Edits to an antibody Fv against Cas2

The target is CRISPR-associated endoribonuclease Cas2: MIDLLVCYDVKTETEAGRRRLRRVAKICVAHGQRVQNSVFEVGVTDVQLLQLREKLLNAMDVTEDSIRIYRLRQPREKFVEAHGVDKYMDFSEPLIL

The starting Fv, numbered sequentially along its heavy (H:) and light (L:) chains, with target residues left unprefixed: VH: EVQLVQSGAEVKKPGESLKISCKGSGYSFTDNWFGWVRQMPGKGLEWMGIIDPDVSATRYSPSFQGQVTISADKSITTAYLQWSSLKASDTAMYYCARDYETEDDKTVWLWGQGTLVTVSS VL: DIVMTQTPLSSPVTLGQPASISCRSSQSLYYPGLGNILSWLQQRPGQPPRLLIYEGSNRYSGVPDRFSGSGAGTDFTLKISRVEAEDVGVYYCMQTFNTPPTFGGGTKVEIK

Here is the predicted structure of the unmutated complex.
């Protein structure tokens, strides 16, 4: 299982941009926990990472948008600090929708 | 028109297994998840879980983890909800639901017609 | 989980009179660039739910203009300006701002 941080910045000045933002956000919501408005923590296998990347690339406009995918080092509690309101679910439990 | 078509009503006894289906008709909306929703008699709506068939990733509501299995067959755009051993408390209406965006940038919440599962001794 | 609290539980109305349904979320549903990620569903007796309002205030295609959604952040309202016989059913608010998706408890609209 690989822990990822997915960060995106999608231009929303046009209806097409708002459409892309909905699609990118929907993909991320299906696979992980929103920790900030445009930042998700996602757990995947190696195969699932390739498929998730393909979905995100198909949804974005590479000339206007930016998506960054960081691989987080495990154990997550050692390498991630969270302060203030934390929307992330407890890592010791399975991510359950 | 894009639709979700569920398998027919089931009458079962406690302890029996069951697998119900939800087929998306219309086109390549495999980018979107399938969700399952339970509605117990006279009660409200409860998310059971979702699956993204493109990534083969399944997430369950805590109340349903270990109670059901959600799966999909991407090649026929079909999601499944499965019990290994039904209980009388599983008697309910089960809906599949799917979110997709039309070409007009409208979000459409597609709901299947429902599958009534009756489990009685 | 985001808790959706819906009031009233039941709204008996005289035919042709307005109805108003409230939904409150345990946290803001506002997403910059998209708005409020809150939907209203109608479930007529014996039927599946169907979409009425998306993103807080936008009527879905084919929904009569007597239905309107308003509110922002944590407080949302669905109004039916003149209730007709076909409006009998249960109405739900639903959020998909965060996982897991959650529903309000429902409001039964009925003709008295």

Every structure and binding effect here is predicted, and none is measured.

1. Problem: True or false: L:Y31Q would cost the binder some of its binding to Cas2. Solution: False; predicted binding improves greatly. In CDR-L1, L:Y31 hydrogen-bonds to Y8, S38 and the N37 backbone and lies against L21, R34 and N37. Glutamine trades all this for a hydrogen bond to R34, while L:L34 reaches R18, H:D52 presses against K55 and H:R59 meets H31. The contacts alone do not explain so large a gain, though a slimmer side chain may let the Fv seat better. This mutant becomes the best design so far.

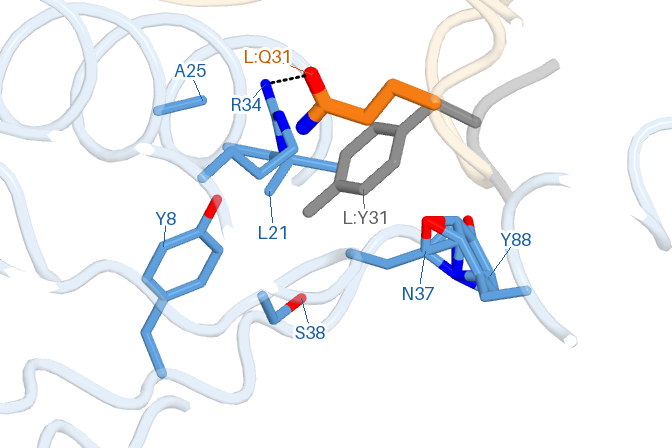
L:Y31Q near Y8, R34, N37 and S38, with the old side chain gray, the new one orange and target residues blue. Each close-up shows one of several predicted models, with close polar atoms joined by dashes; the text goes by what most predictions agree on, which may be fewer bonds.

2. Problem: Does the mutant with L:Q31Y, L:G33L and L:F97E lose affinity? Solution: Yes, predicted affinity falls, and the edits are dropped. Tyrosine touches R34 without glutamine's hydrogen bond, L:L33 reaches T12 and L21, and L:E97 in CDR-L3 swaps aromatic packing against R34 for a salt bridge. H:E101 loses its salt bridge to R19. No single edit can be blamed.

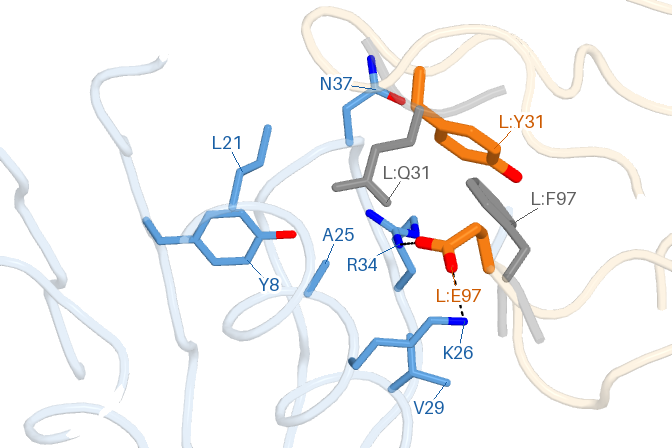
L:F97E and L:Q31Y with target residues including L21, V29 and R34.

3. Problem: A basic question: what do H:I50L and H:V55H do to affinity? Solution: They are predicted to reduce it, so neither stays. In CDR-H2, leucine gives up isoleucine's contact with A30. Histidine hydrogen-bonds to H31 and Q51 but leaves Q48 and L52, and the H:S56 backbone lets go of Q48. The new polar bonds may not repay the lost packing.

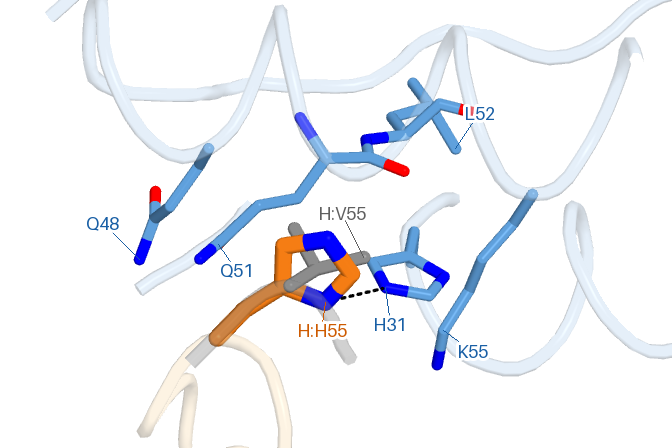
H:V55H beside H31, Q48, Q51, L52 and K55.

4. Problem: Could L:Q31Y, L:N98Q and L:T99H cost the binder some of its grip? Solution: Yes, the modelled grip loosens, and the mutant is set aside. Tyrosine recovers its original contacts, but CDR-L3 loses much of its hold around the Q33–R34 strand. The longer L:Q98 forfeits asparagine's bond to the R34 backbone and meets Y88 instead, while L:H99 loses threonine's fit against G32 and Q33.

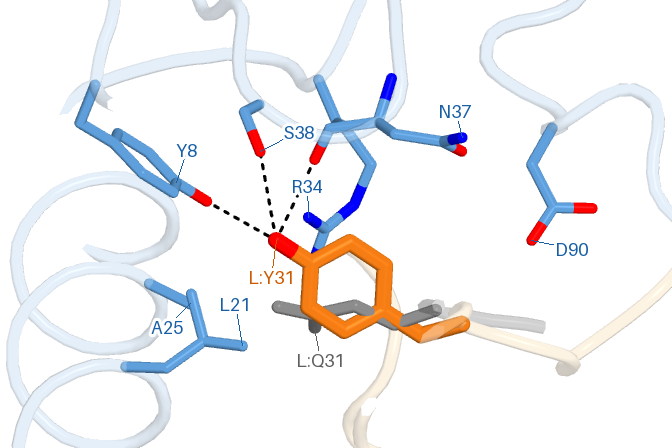
L:Q31Y among Y8, L21, R34, N37 and S38.

5. Problem: Do H:T30E and H:S56L weaken or strengthen binding? Solution: Neither; predicted binding is about steady. Neither H:T30 nor H:E30 makes lasting contact, and H:L56 keeps serine's bond to Q48, which comes from the backbone and so can survive a side-chain swap. The best design so far is unchanged.

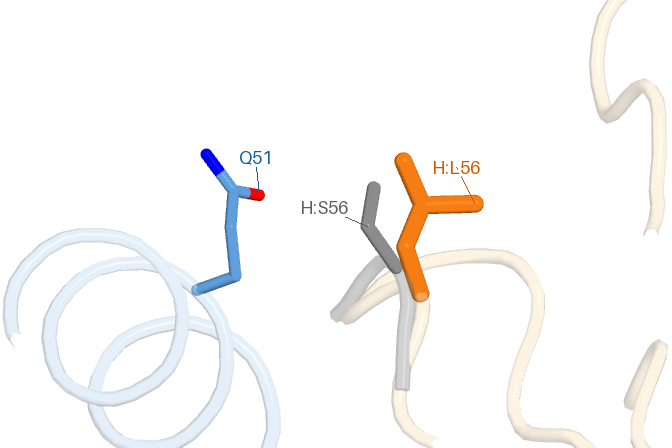
H:S56L beside Q51.

6. Problem: Would you keep the L:G33R mutant or drop it? Solution: Drop it; predicted binding suffers badly. Glycine only grazes T12, R18 and L21. Arginine lies against T12 and L21 and bonds to the V10 backbone, but the binder shifts, breaking the H:N32 bond to K26 and the H:E101 salt bridge to R23. Making room for a long cation near R18 probably disturbs the wider fit.

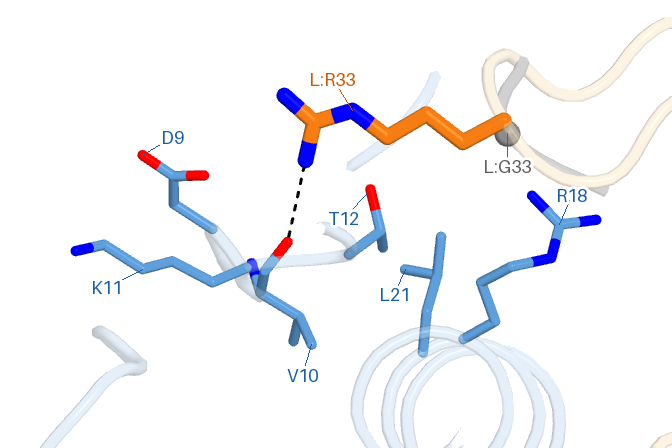
L:G33R near V10, T12, R18 and L21.

7. Problem: True or false: H:V55I with L:L34I would cost some binding. Solution: False; binding is predicted to hold at about the same level. H:I55 keeps H31, Q51 and L52, though not Q48, and L:I34 covers R18, L21 and R22 as leucine does. Both sites seem to accept a similar aliphatic side chain. The pair is not adopted here.

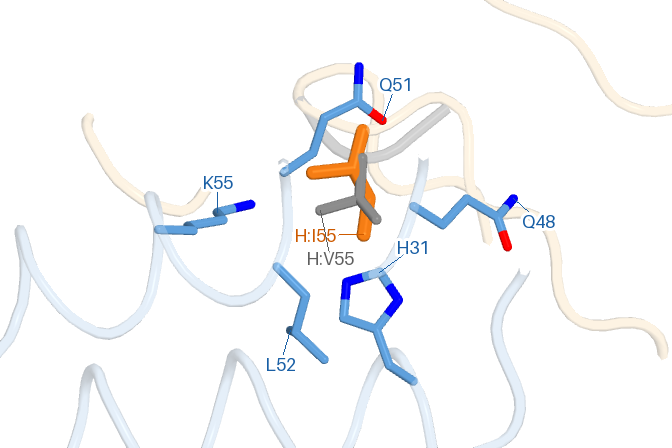
H:V55I beside H31, Q48, Q51 and L52.

8. Problem: Does the mutant with H:S56Y and L:L34Q lose affinity? Solution: Yes, computed affinity is lost, and both edits are discarded. H:Y56 lacks the backbone bond to Q48, and L:Q34 keeps R22 but leaves R18 and L21 as the binder moves. A polar amide plausibly suits L21 less well than leucine does, although either edit could cause the shift.

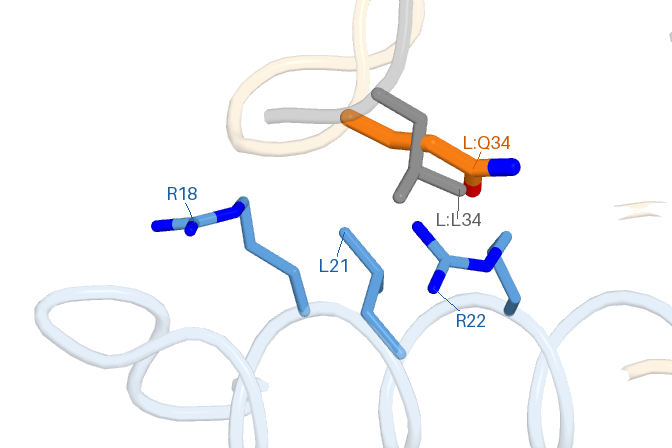
L:L34Q with R18, L21 and R22.

9. Problem: Excuse the simple question, but what does H:W33F do to affinity? Solution: It raises predicted affinity. This CDR-H1 tryptophan rests on K26 and A30; phenylalanine keeps both and adds I27 and K55. Nearby, H:D31 gains a salt bridge to K26 as H:N32 loses its bond there. The smaller ring may nestle better between the target's helices. The edit joins the best design so far.

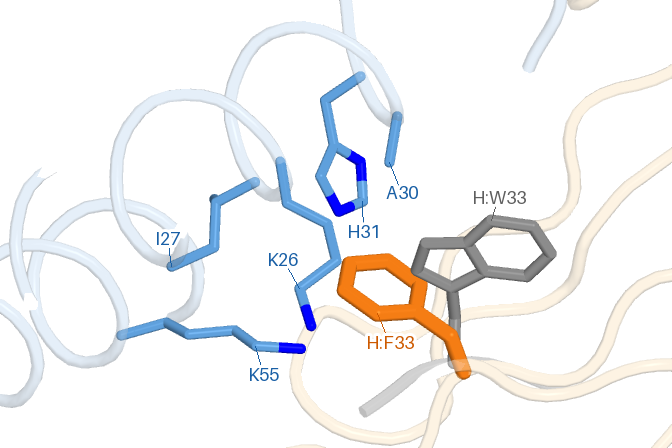
H:W33F among K26, I27, A30, H31 and K55.

10. Problem: Could H:D105K, L:L34W and L:N98E cost some grip on the target? Solution: Yes, the predicted grip loosens sharply, and none is kept. In CDR-H3, lysine removes aspartate's salt bridge to R19. Bulky L:W34 merely brushes R22 where leucine covers R18, L21 and R22, and L:E98 loses the bond to the R34 backbone. The binder shifts, and the edits' shares of the damage cannot be separated.

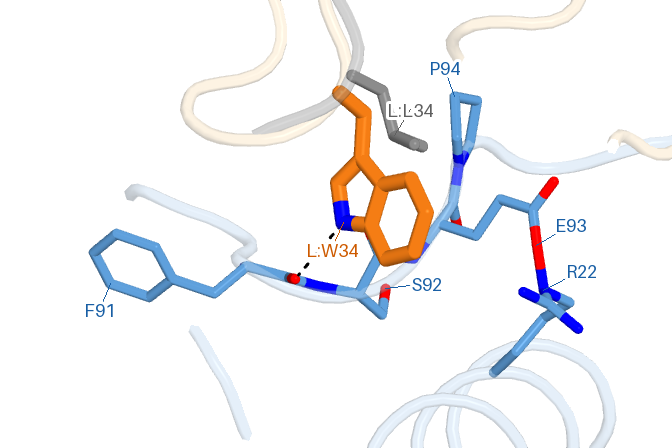
L:L34W near R22, F91 and P94, with the old binder laid onto the new pose.

11. Problem: Does H:D52T weaken or strengthen binding? Solution: It greatly weakens predicted binding and is rejected. This CDR-H2 aspartate hydrogen-bonds to H31 and forms a salt bridge with K55, whereas neutral threonine only leans on A30. H:D31 switches from K26 to K55, apparently a poor substitute for a carboxylate that spans both helices.

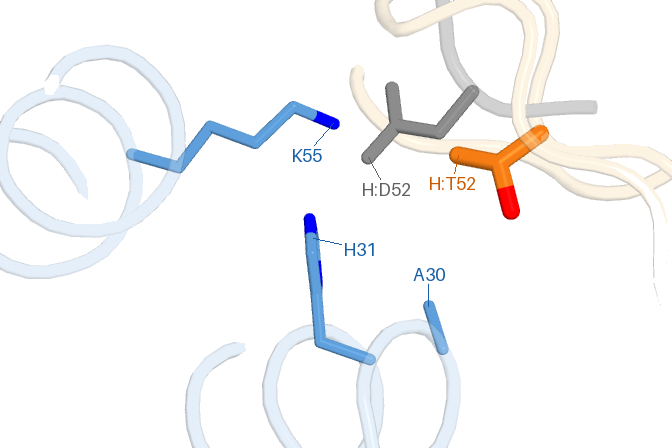
H:D52T beside A30, H31 and K55.

12. Problem: Would you keep the L:L34I mutant or drop it? Solution: Either way; predicted binding hardly shifts. Isoleucine holds L21 and R22 while losing R18, which suggests that the R18 contact is dispensable. The best design so far retains leucine.

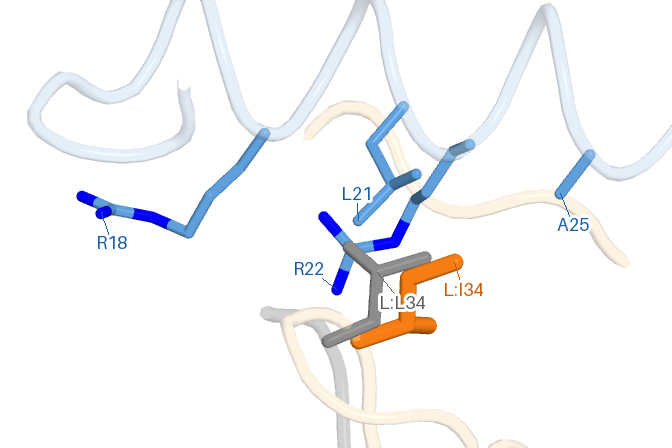
L:L34I with R18, L21, R22 and A25.

13. Problem: True or false: H:D105S, L:G33I and L:E55L would cost some binding. Solution: True; predicted binding falls steeply, and the mutant is dropped. No reliable bound arrangement emerges, so its contacts are unknown. The edits remove the acids that pair with R19 (H:D105) and R22 (L:E55, in CDR-L2) and put bulk in place of glycine. Any of these could contribute.

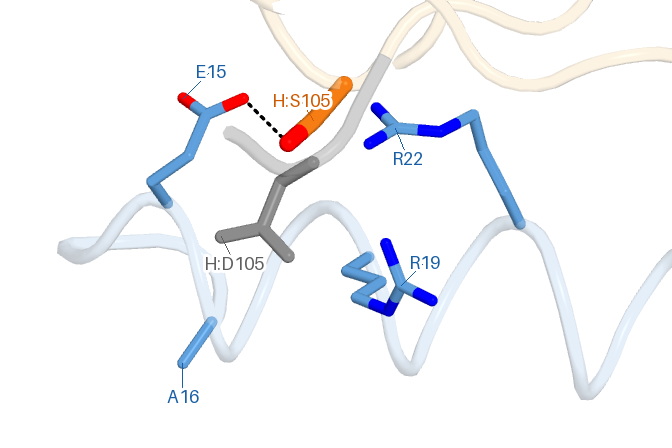
H:D105S with E15, A16, R19 and R22.

14. Problem: Does the H:D54Y mutant lose affinity? Solution: No, predicted affinity is roughly preserved. Tyrosine gives up this CDR-H2 aspartate's salt bridge to K55, but lies along Q51 and K55 and hydrogen-bonds to E54. The trade looks even, perhaps because H:D52 still pairs with K55. The edit is not carried forward.

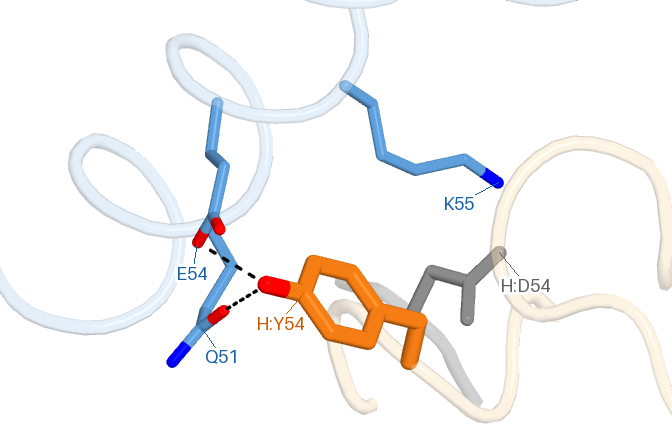
H:D54Y beside Q51, E54 and K55.

15. Problem: Another basic question: what does H:R59Y do to affinity? Solution: It reduces predicted affinity, so arginine stays. From CDR-H2, H:R59 touches H31 and L97 and hydrogen-bonds to the I96 backbone. Tyrosine only skims A30, Q33 and I96, probably because its rigid ring cannot match arginine's flexible reach.

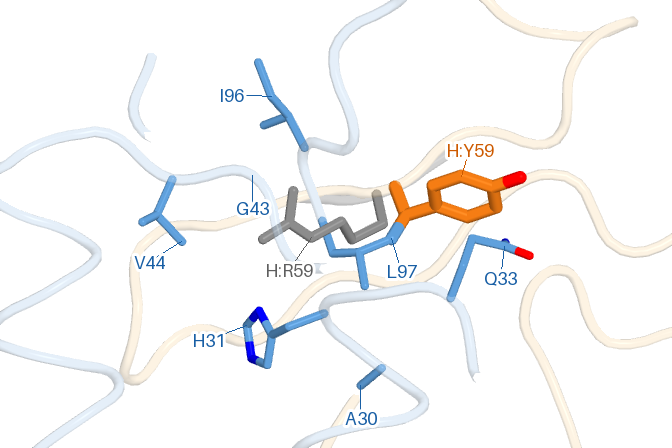
H:R59Y near H31, Q33, I96 and L97.

16. Problem: Could H:P53L and H:T107I cost the binder some of its grip? Solution: No, the modelled grip tightens. In CDR-H3, H:T107 scarcely reaches R22, whereas isoleucine settles against R22, R23 and K26, whose long aliphatic stems can suit a hydrophobic partner. Neither H:P53 nor H:L53 has a stable target contact, but that edit may alter CDR-H2's shape, so the credit belongs to the pair. Both enter the best design so far.

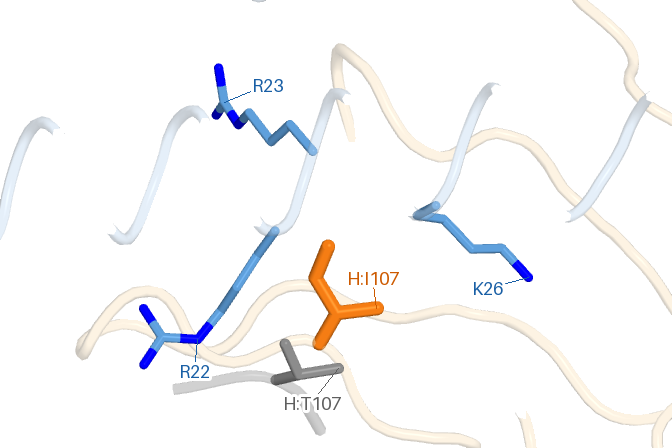
H:T107I beside R22, R23 and K26.

17. Problem: Do H:V55I, L:L34I and L:P101F weaken or strengthen binding? Solution: They strengthen predicted binding, and all are kept. H:I55 preserves valine's contacts, and L:I34 holds L21 and R22 without R18. In CDR-L3, where proline has no lasting contact, L:F101 reaches hydrophobic V29, which L:T99 now also touches. Since the isoleucines are neutral in mutant 7, phenylalanine is the likeliest contributor, though it is never tested alone and the background differs.

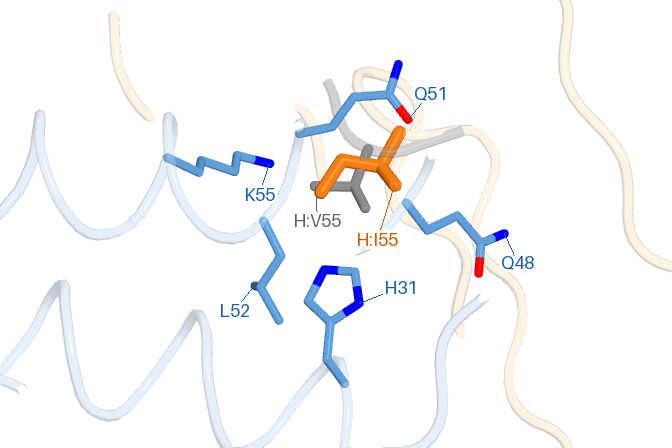
H:V55I among H31, Q48, Q51, L52 and K55.

The best design overall is mutant 17, which carries H:W33F, H:P53L, H:V55I, H:T107I, L:Y31Q, L:L34I and L:P101F and is predicted to bind far better than the start: VH: EVQLVQSGAEVKKPGESLKISCKGSGYSFTDNFFGWVRQMPGKGLEWMGIIDLDISATRYSPSFQGQVTISADKSITTAYLQWSSLKASDTAMYYCARDYETEDDKIVWLWGQGTLVTVSS VL: DIVMTQTPLSSPVTLGQPASISCRSSQSLYQPGIGNILSWLQQRPGQPPRLLIYEGSNRYSGVPDRFSGSGAGTDFTLKISRVEAEDVGVYYCMQTFNTPFTFGGGTKVEIK

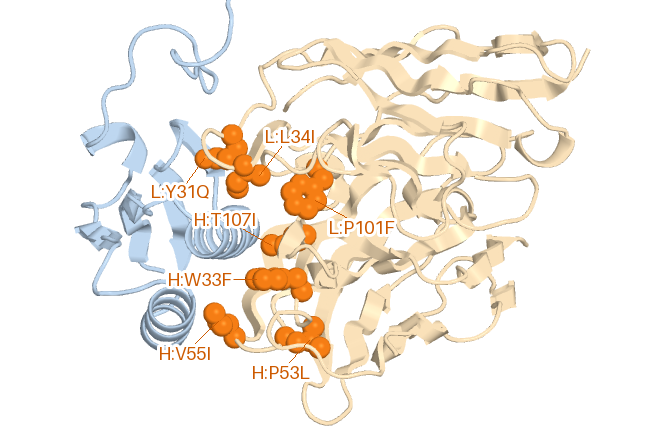
The final complex, with Cas2 pale blue, the binder pale orange and side chains that differ from the start as orange spheres.

What does Cas2 want from a binder? The predictions favor acids facing its basic helices: H:D52 at H31 and K55, H:D99 at K26, H:E101 and H:D105 at R19, and L:E55 at R22. Of these, only H:D52 is shown to matter by a lone edit; its neighbor H:D54 tolerates tyrosine.

They also favor well-fitted hydrophobic side chains among the charges: H:F33 against I27 and A30, valine or isoleucine at H:55, leucine or isoleucine at L:34, and, on the evidence of combined edits, H:I107 along R22 and K26 and L:F101 on V29. At R34, the favored designs use hydrogen bonds from L:Q31, L:N98 and the L:F97 backbone.

The predictions argue against tyrosine at L:31 or H:59, arginine in place of L:G33 and threonine at H:52. Less directly, they disfavor stripping the acids that face R19 and R22, replacing L:N98, or putting glutamine or tryptophan at L:34. A side chain's extra contacts seem to help only when the rest of the interface stays well seated.